The target is prephenate dehydrogenase from Gammaproteobacteria.

Target sequence: MENIVSSLEENLKELYRKAIDADNRLKDLKKSGHGKFAAIFKDSNLFTAESDKFMPYLEETAEQILTLKNSDKDLSDAKGDIESIVKKLHLLHKTIADLKNVLK

Starting minibinder sequence: NPNDPGTPEGRRNALIRELIRLALSYARSYRRRIEALPAAGGGEDAEAAEADAVRTESFMLSLAEQLRRAL

Here is the predicted structure of the unmutated complex.
């Protein structure tokens, strides 16, 4: 369990670097012609947060990892939590990468 | 039989194998993104995109390996 949580934490650390950059790019887009943007993952049944920035989604994921780290769950009891966290991490990586392609 | 999900140990291992498959599926999607990039440079943006995808693939593979060690 401890090594798995460490792997999730390392993944999240990389996402923080990416999210700061992506949120700055979104800020520049908002200045250049649009008043407001919709939430990045508004219709997701994965995230509870709704924001036009990536950082709140990372904070939700970080809190979920911390809750898992502080739990006494074994792997079979933690399967749903780990699955949810990994799906969140993947969606964030994918969406940030896709945004970079669209924005150039 | 530790591979039989009808037993507690078998159920645990089946759940862990599901997580391994998920992590490997995501790793493959980043591998495809890497392979779709131009072989020669393409500037700073292509180089950064490759580095990001390589790191993300590595994180998913590392997670799969830690899960395999728990079997």
């Amino acid at each position: 369990m401890e090594n798995i949580v460490s792997s999730l934490e390392e993944n999240l650390k990389e996402l923080y670097r990416k999210a700061i950059d992506a949120d700055n790019r979104l800020k520049d887009l908002k200045k250049s012609g649009h008043g407001k943007f919709a939430a990045i993952f508004k219709d997701s049944n994965l995230f509870t947060a709704e924001s036009d920035k990536f950082m709140p989604y990372l904070e939700e994921t970080a809190e979920q990892i911390l809750t898992l780290k502080n739990s006494d769950k074994d792997l079979s009891d933690a399967k749903g939590d780990i699955e949810s966290i990994v799906k969140k991490l993947h969606l964030l990586h994918k969406t940030i990468a896709d945004l970079k392609n669209v924005l150039k | 039989n530790p591979n039989d999900p009808g037993t507690p140990e078998g159920r645990r291992n089946a759940l862990i194998r599901e997580l391994i498959r998920l992590a490997l599926s995501y790793a493959r999607s980043y591998r495809r993104r890497i392979e779709a990039l131009p072989a020669a440079g393409g500037g700073e943006d292509a180089e950064a995109a490759e580095a990001d995808a390589v790191r993300t693939e590595s994180f998913m593979l590392s997670l799969a390996e830690q899960l395999r060690r728990a079997l």

Nothing here is measured experimentally; every structure and every effect is a computed prediction.

The first variant combines Y26P and Q66A, and predicted affinity falls sharply against the starting design, which remains the parent. In that design, binder Tyr26 in helix 1 lies against target Val86, Lys87 and His90, while Gln66 in helix 2 hydrogen-bonds to target Asn3. The variant cannot be placed reliably. Proline may disrupt the helix, but the two changes are not separated.

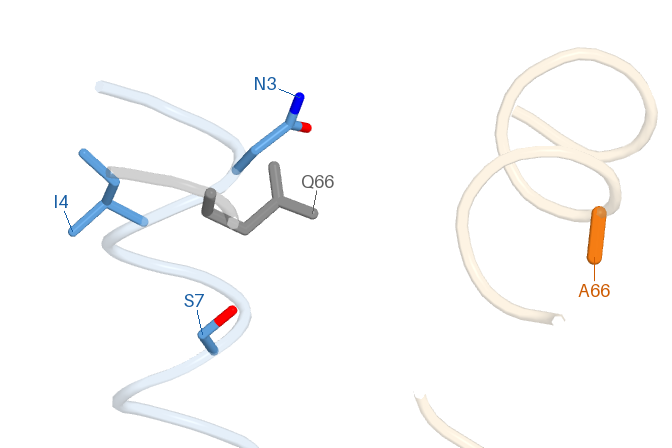
Q66A near target Asn3, Ile4 and Ser7, with the variant overlaid on the parent's pose, the old side chain gray, the new one orange and target residues blue. Only one of the repeated predictions is pictured each time, with dashes for its possible hydrogen bonds; only those that persist from model to model count as bonds in the text.

L19F is expected to reduce affinity greatly. The helix 1 leucine nestles among target Lys79, Ile82 and Glu83. A flat, rigid ring may fit there poorly, though the variant yields no trustworthy pose to check.

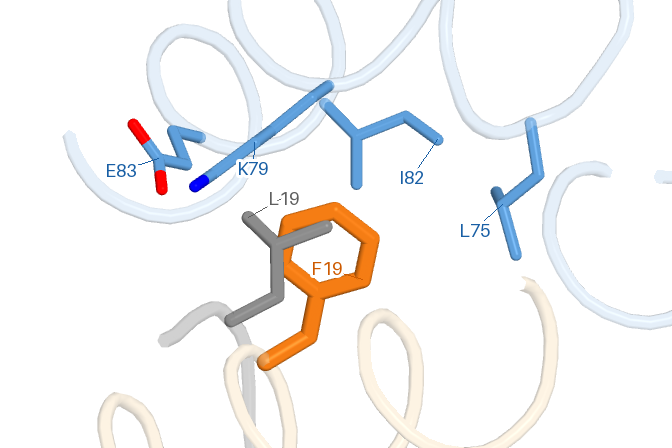
L19F beside target Leu75, Lys79, Ile82 and Glu83.

With R12Y, predicted affinity drops steeply. Binder Arg12, early in helix 1, rests against target Ser76, and the tyrosine variant's placement is uncertain. A flexible, positive side chain is lost, but that modest contact does not explain so large an effect.

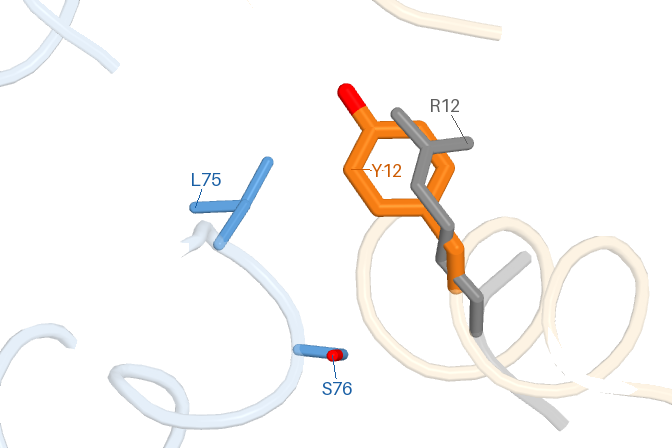
R12Y with target Leu75 and Ser76.

Pairing R12K with Y30F lowers predicted affinity severely. Lysine keeps the charge at binder position 12, while phenylalanine lacks the hydroxyl through which Tyr30, in helix 1, hydrogen-bonds to target His90. No dependable pose emerges, and either change could be responsible.

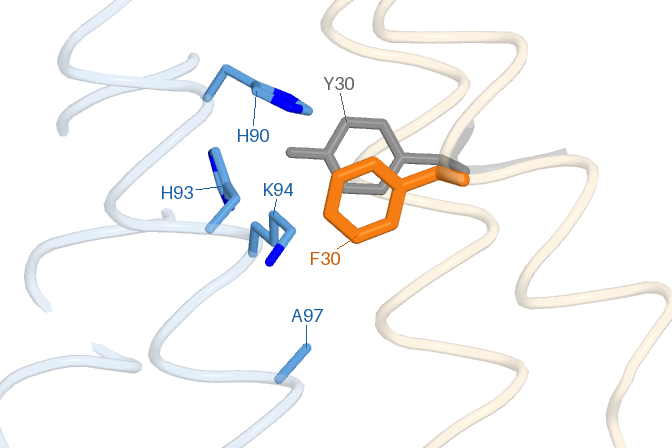
Y30F near target His90, His93, Lys94 and Ala97.

A70E is expected to enhance affinity. Near the end of helix 2, alanine only grazes target Leu75, whereas glutamate packs against it. The longer side chain probably offers its methylene groups to the leucine while its charge stays solvated. This variant becomes the parent.

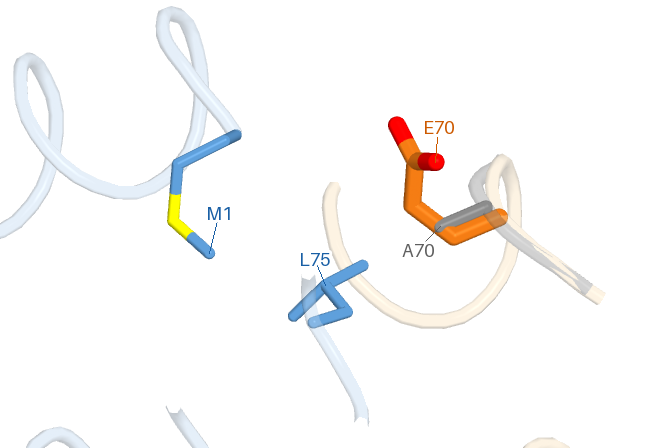
A70E with target Met1 and Leu75.

S29I brings a large fall in predicted affinity. In helix 1, serine hardly reaches target His90, and isoleucine presses against it. Binder Arg33 also comes near the like-charged target Lys94, and binder Asp52 loses its packing on target Lys18. The added bulk may shift the binder unfavorably.

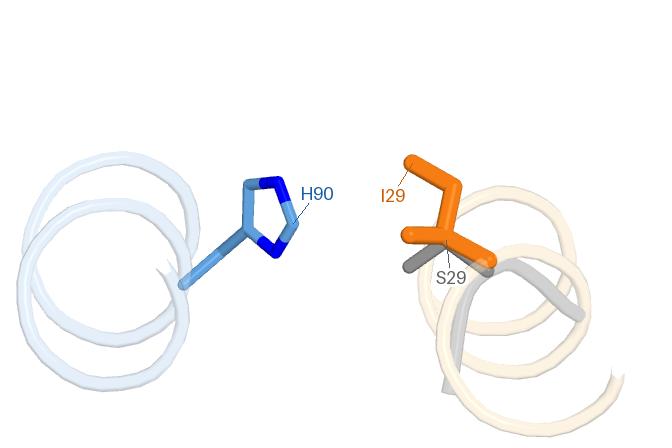
S29I next to target His90.

After F59Y, predicted affinity is far lower. The parent's helix 2 phenylalanine lies against target Glu10, Asn11 and Glu14. The extra hydroxyl may lack room or a hydrogen-bond partner, but the modelled complex is too uncertain to tell.

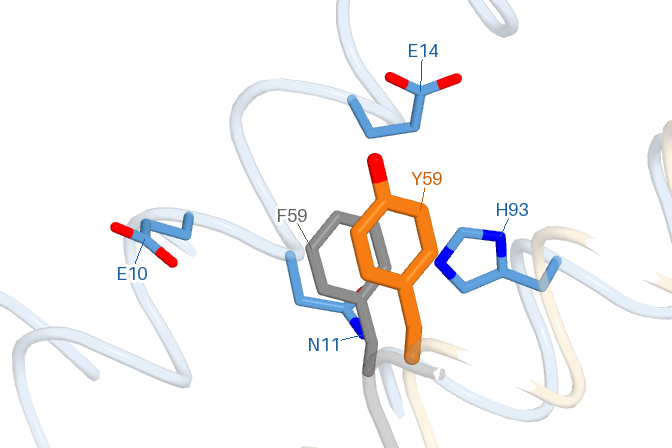
F59Y among target Glu10, Asn11, Glu14 and His93.

With M60F, predicted affinity rises. Methionine at this helix 2 position contacts target His90; phenylalanine also reaches Val86, Leu89 and His93. Binder Tyr30 gains a hydrogen bond to the backbone of target Lys94 as well. The ring seems to fill this partly hydrophobic surface better, and M60F is carried forward with A70E.

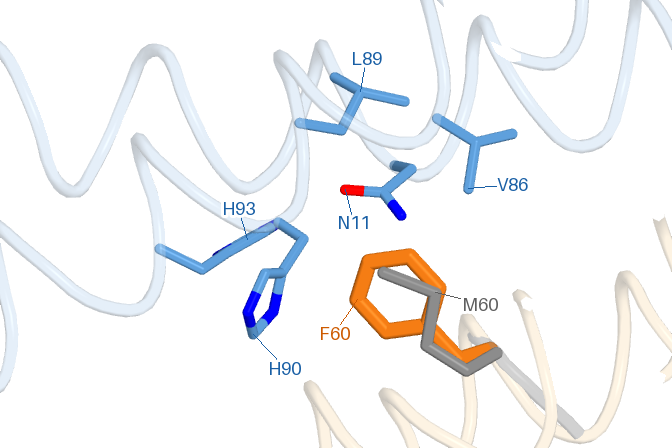
M60F with target Asn11, Val86, Leu89, His90 and His93.

Together, P38R and Q66L are expected to enhance affinity. Binder position 38, in helix 1, has no lasting target contact with either side chain. Gln66 only brushes target Asn3 and Ile4 in this parent, while leucine packs against both. Binder Phe59 gains target Leu89, and Thr56 loses a hydrogen bond to target Lys18. Nonpolar packing by Leu66 is a plausible cause, though neither change is tested alone. Both join the parent.

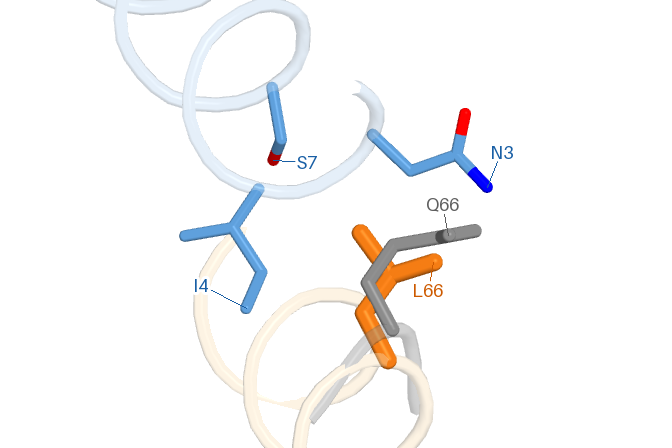
Q66L beside target Asn3, Ile4 and Ser7.

The variant carrying S29H and T56Y loses a great deal of predicted affinity. Binder His29 reaches target His90 and Lys94. In helix 2, Tyr56 keeps threonine's contact with target His93, hydrogen-bonds to it and extends to Glu14. However, the salt bridge from binder Arg33 to target Asp98 disappears, as do Tyr30's bond to target Lys94 and Asp52's packing on target Lys18. The larger side chains may win local contacts at their neighbors' expense.

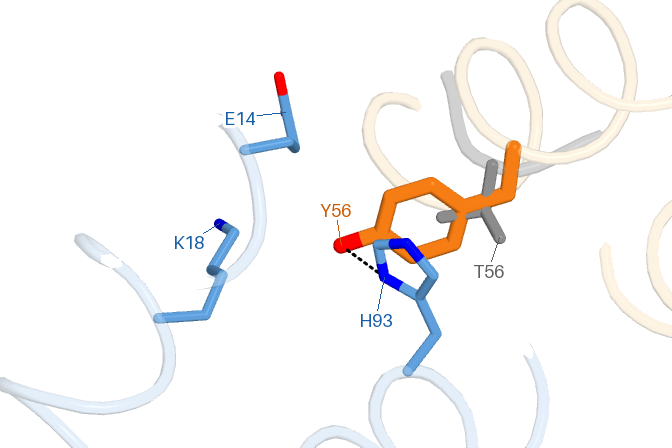
T56Y with target Glu14, Lys18 and His93.

L22K plus S29T is expected to reduce affinity. Binder Leu22, in helix 1, covers target Glu83, Val86 and Lys87; lysine forms a salt bridge with Glu83 but gives up the others. Thr29 packs against target His90, and binder Phe59 leaves target Leu89. Lost hydrophobic cover, crowding at position 29, or both could outweigh the new charge pair.

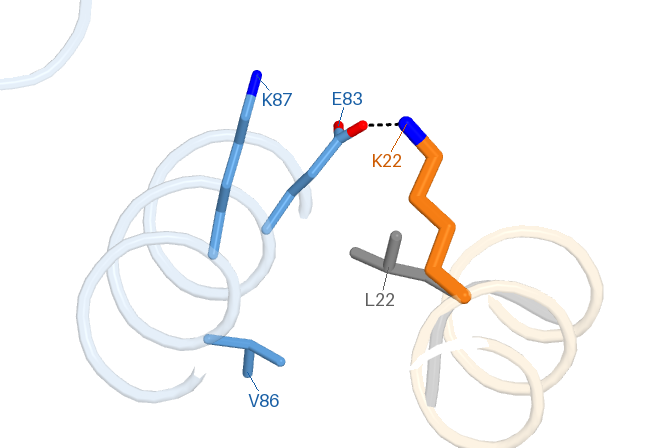
L22K near target Glu83, Val86 and Lys87.

Y30V leaves predicted affinity about the same. Binder Tyr30 packs against target His90 and His93 and hydrogen-bonds to His90 and the Lys94 backbone, whereas valine makes no persistent contact. Those interactions appear dispensable in this parent, which is retained. That casts some suspicion on R12K in the earlier pair, although both the parent and the replacement differ.

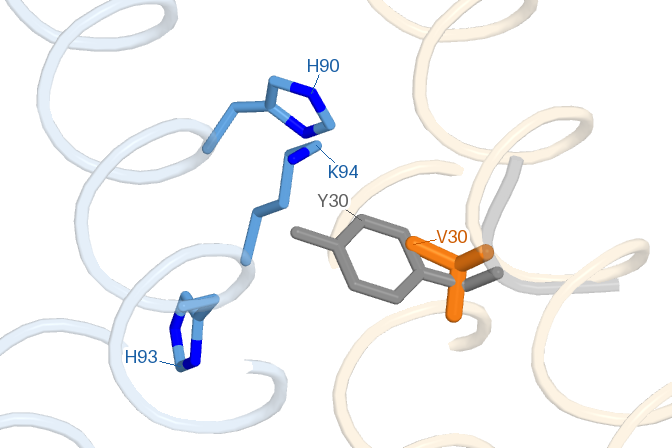
Y30V with target His90, His93 and Lys94.

L19F, now made on the current parent, again cuts predicted affinity drastically. Leucine still sits among target Lys79, Ile82 and Glu83, and the phenylalanine variant has no convincing placement. The changes adopted since the first attempt do not rescue it.

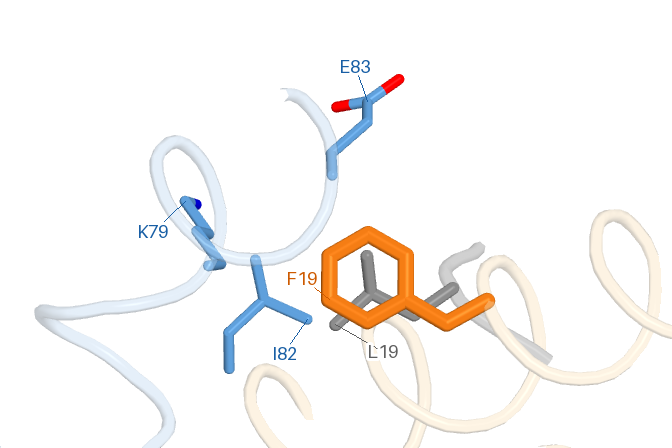
L19F among target Lys79, Ile82 and Glu83.

With L19W, predicted affinity falls. Tryptophan keeps target Lys79 and Ile82 and adds Leu75 and Ala78, but leaves Glu83, and binder Glu18 loses its salt bridge and packing with target Lys79. Since this bigger ring costs less than phenylalanine, shape probably matters more than size alone.

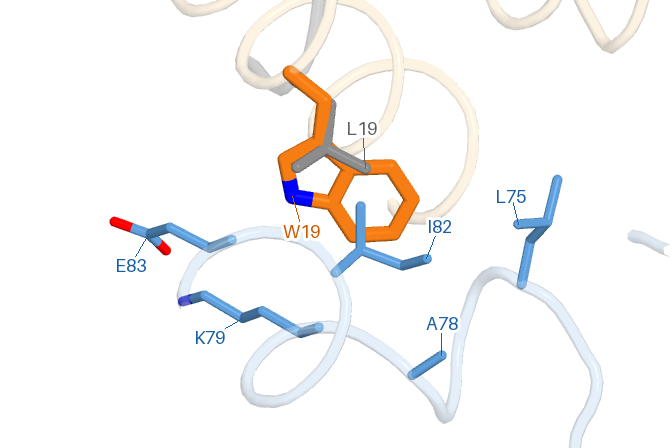
L19W with target Leu75, Ala78, Lys79, Ile82 and Glu83.

L15A has little effect on predicted affinity, so the parent stays. The helix 1 leucine touches target Ser76 and Lys79, and alanine retains only Lys79. The rest of the leucine side chain apparently contributes little.

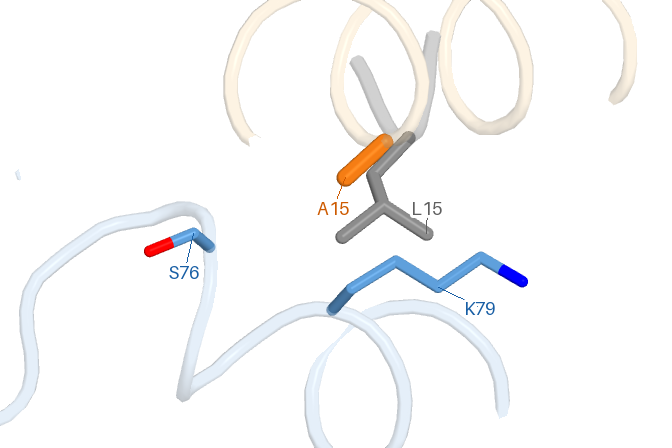
L15A beside target Ser76 and Lys79.

For L15V, predicted affinity is essentially unchanged. Valine keeps the contacts with target Ser76 and Lys79. Binder Arg12 gains a salt bridge to target Asp74, while Leu19 slips off target Lys79. Position 15 seems tolerant of smaller nonpolar residues, and the change is not adopted.

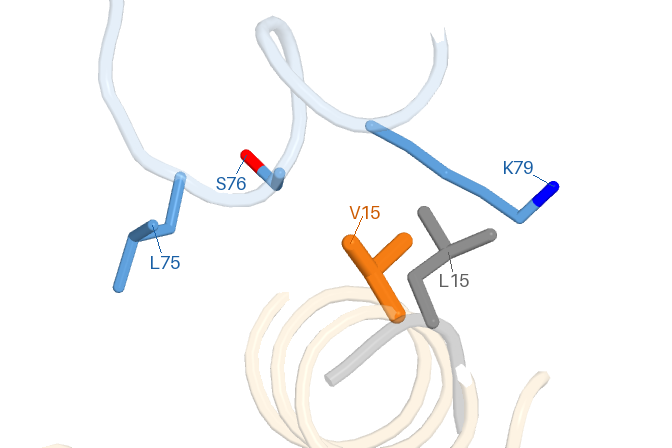
L15V near target Leu75, Ser76 and Lys79.

The best design overall carries P38R, M60F, Q66L and A70E. Its predicted affinity is far above that of the start, and its interface is modelled with confidence.

Final sequence: NPNDPGTPEGRRNALIRELIRLALSYARSYRRRIEALRAAGGGEDAEAAEADAVRTESFFLSLAELLRREL

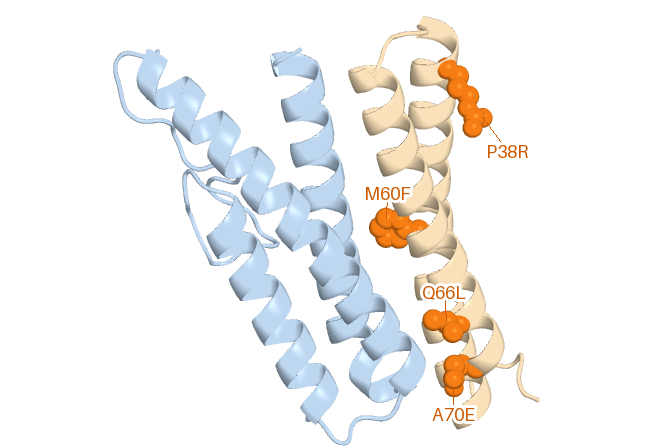
The whole final complex, with the target pale blue, the binder pale orange and side chains that differ from the start as orange spheres.

The predictions favor a binder that lays two helices across the target, with closely fitted nonpolar side chains flanked by charge pairs. On binder helix 1, they favor Leu19 against target Ile82, and Arg12 over tyrosine near target Ser76. Leu22 and Tyr26, covering target Val86 and Lys87, also look worth keeping, though they are altered only in paired changes. On helix 2, they favor Phe59 by target Asn11 and Leu89, Phe60 on target Val86 and His90, Glu70 reaching target Leu75, and probably Leu66 on target Ile4. Salt bridges link binder Glu18, Arg33, Asp52 and Arg55 to target Lys79, Asp98, Lys18 and Glu14, respectively, although none is tested directly.

Binder position 15 accepts alanine or valine, and position 30 accepts valine. The predictions disfavor phenylalanine or tryptophan at 19, tyrosine at 59 and added bulk at 29. Proline at 26, lysine at 12 or 22, phenylalanine at 30 and tyrosine at 56 are suspect from paired changes only. Extra contact appears most useful where it leaves the surrounding packing and salt bridges in place.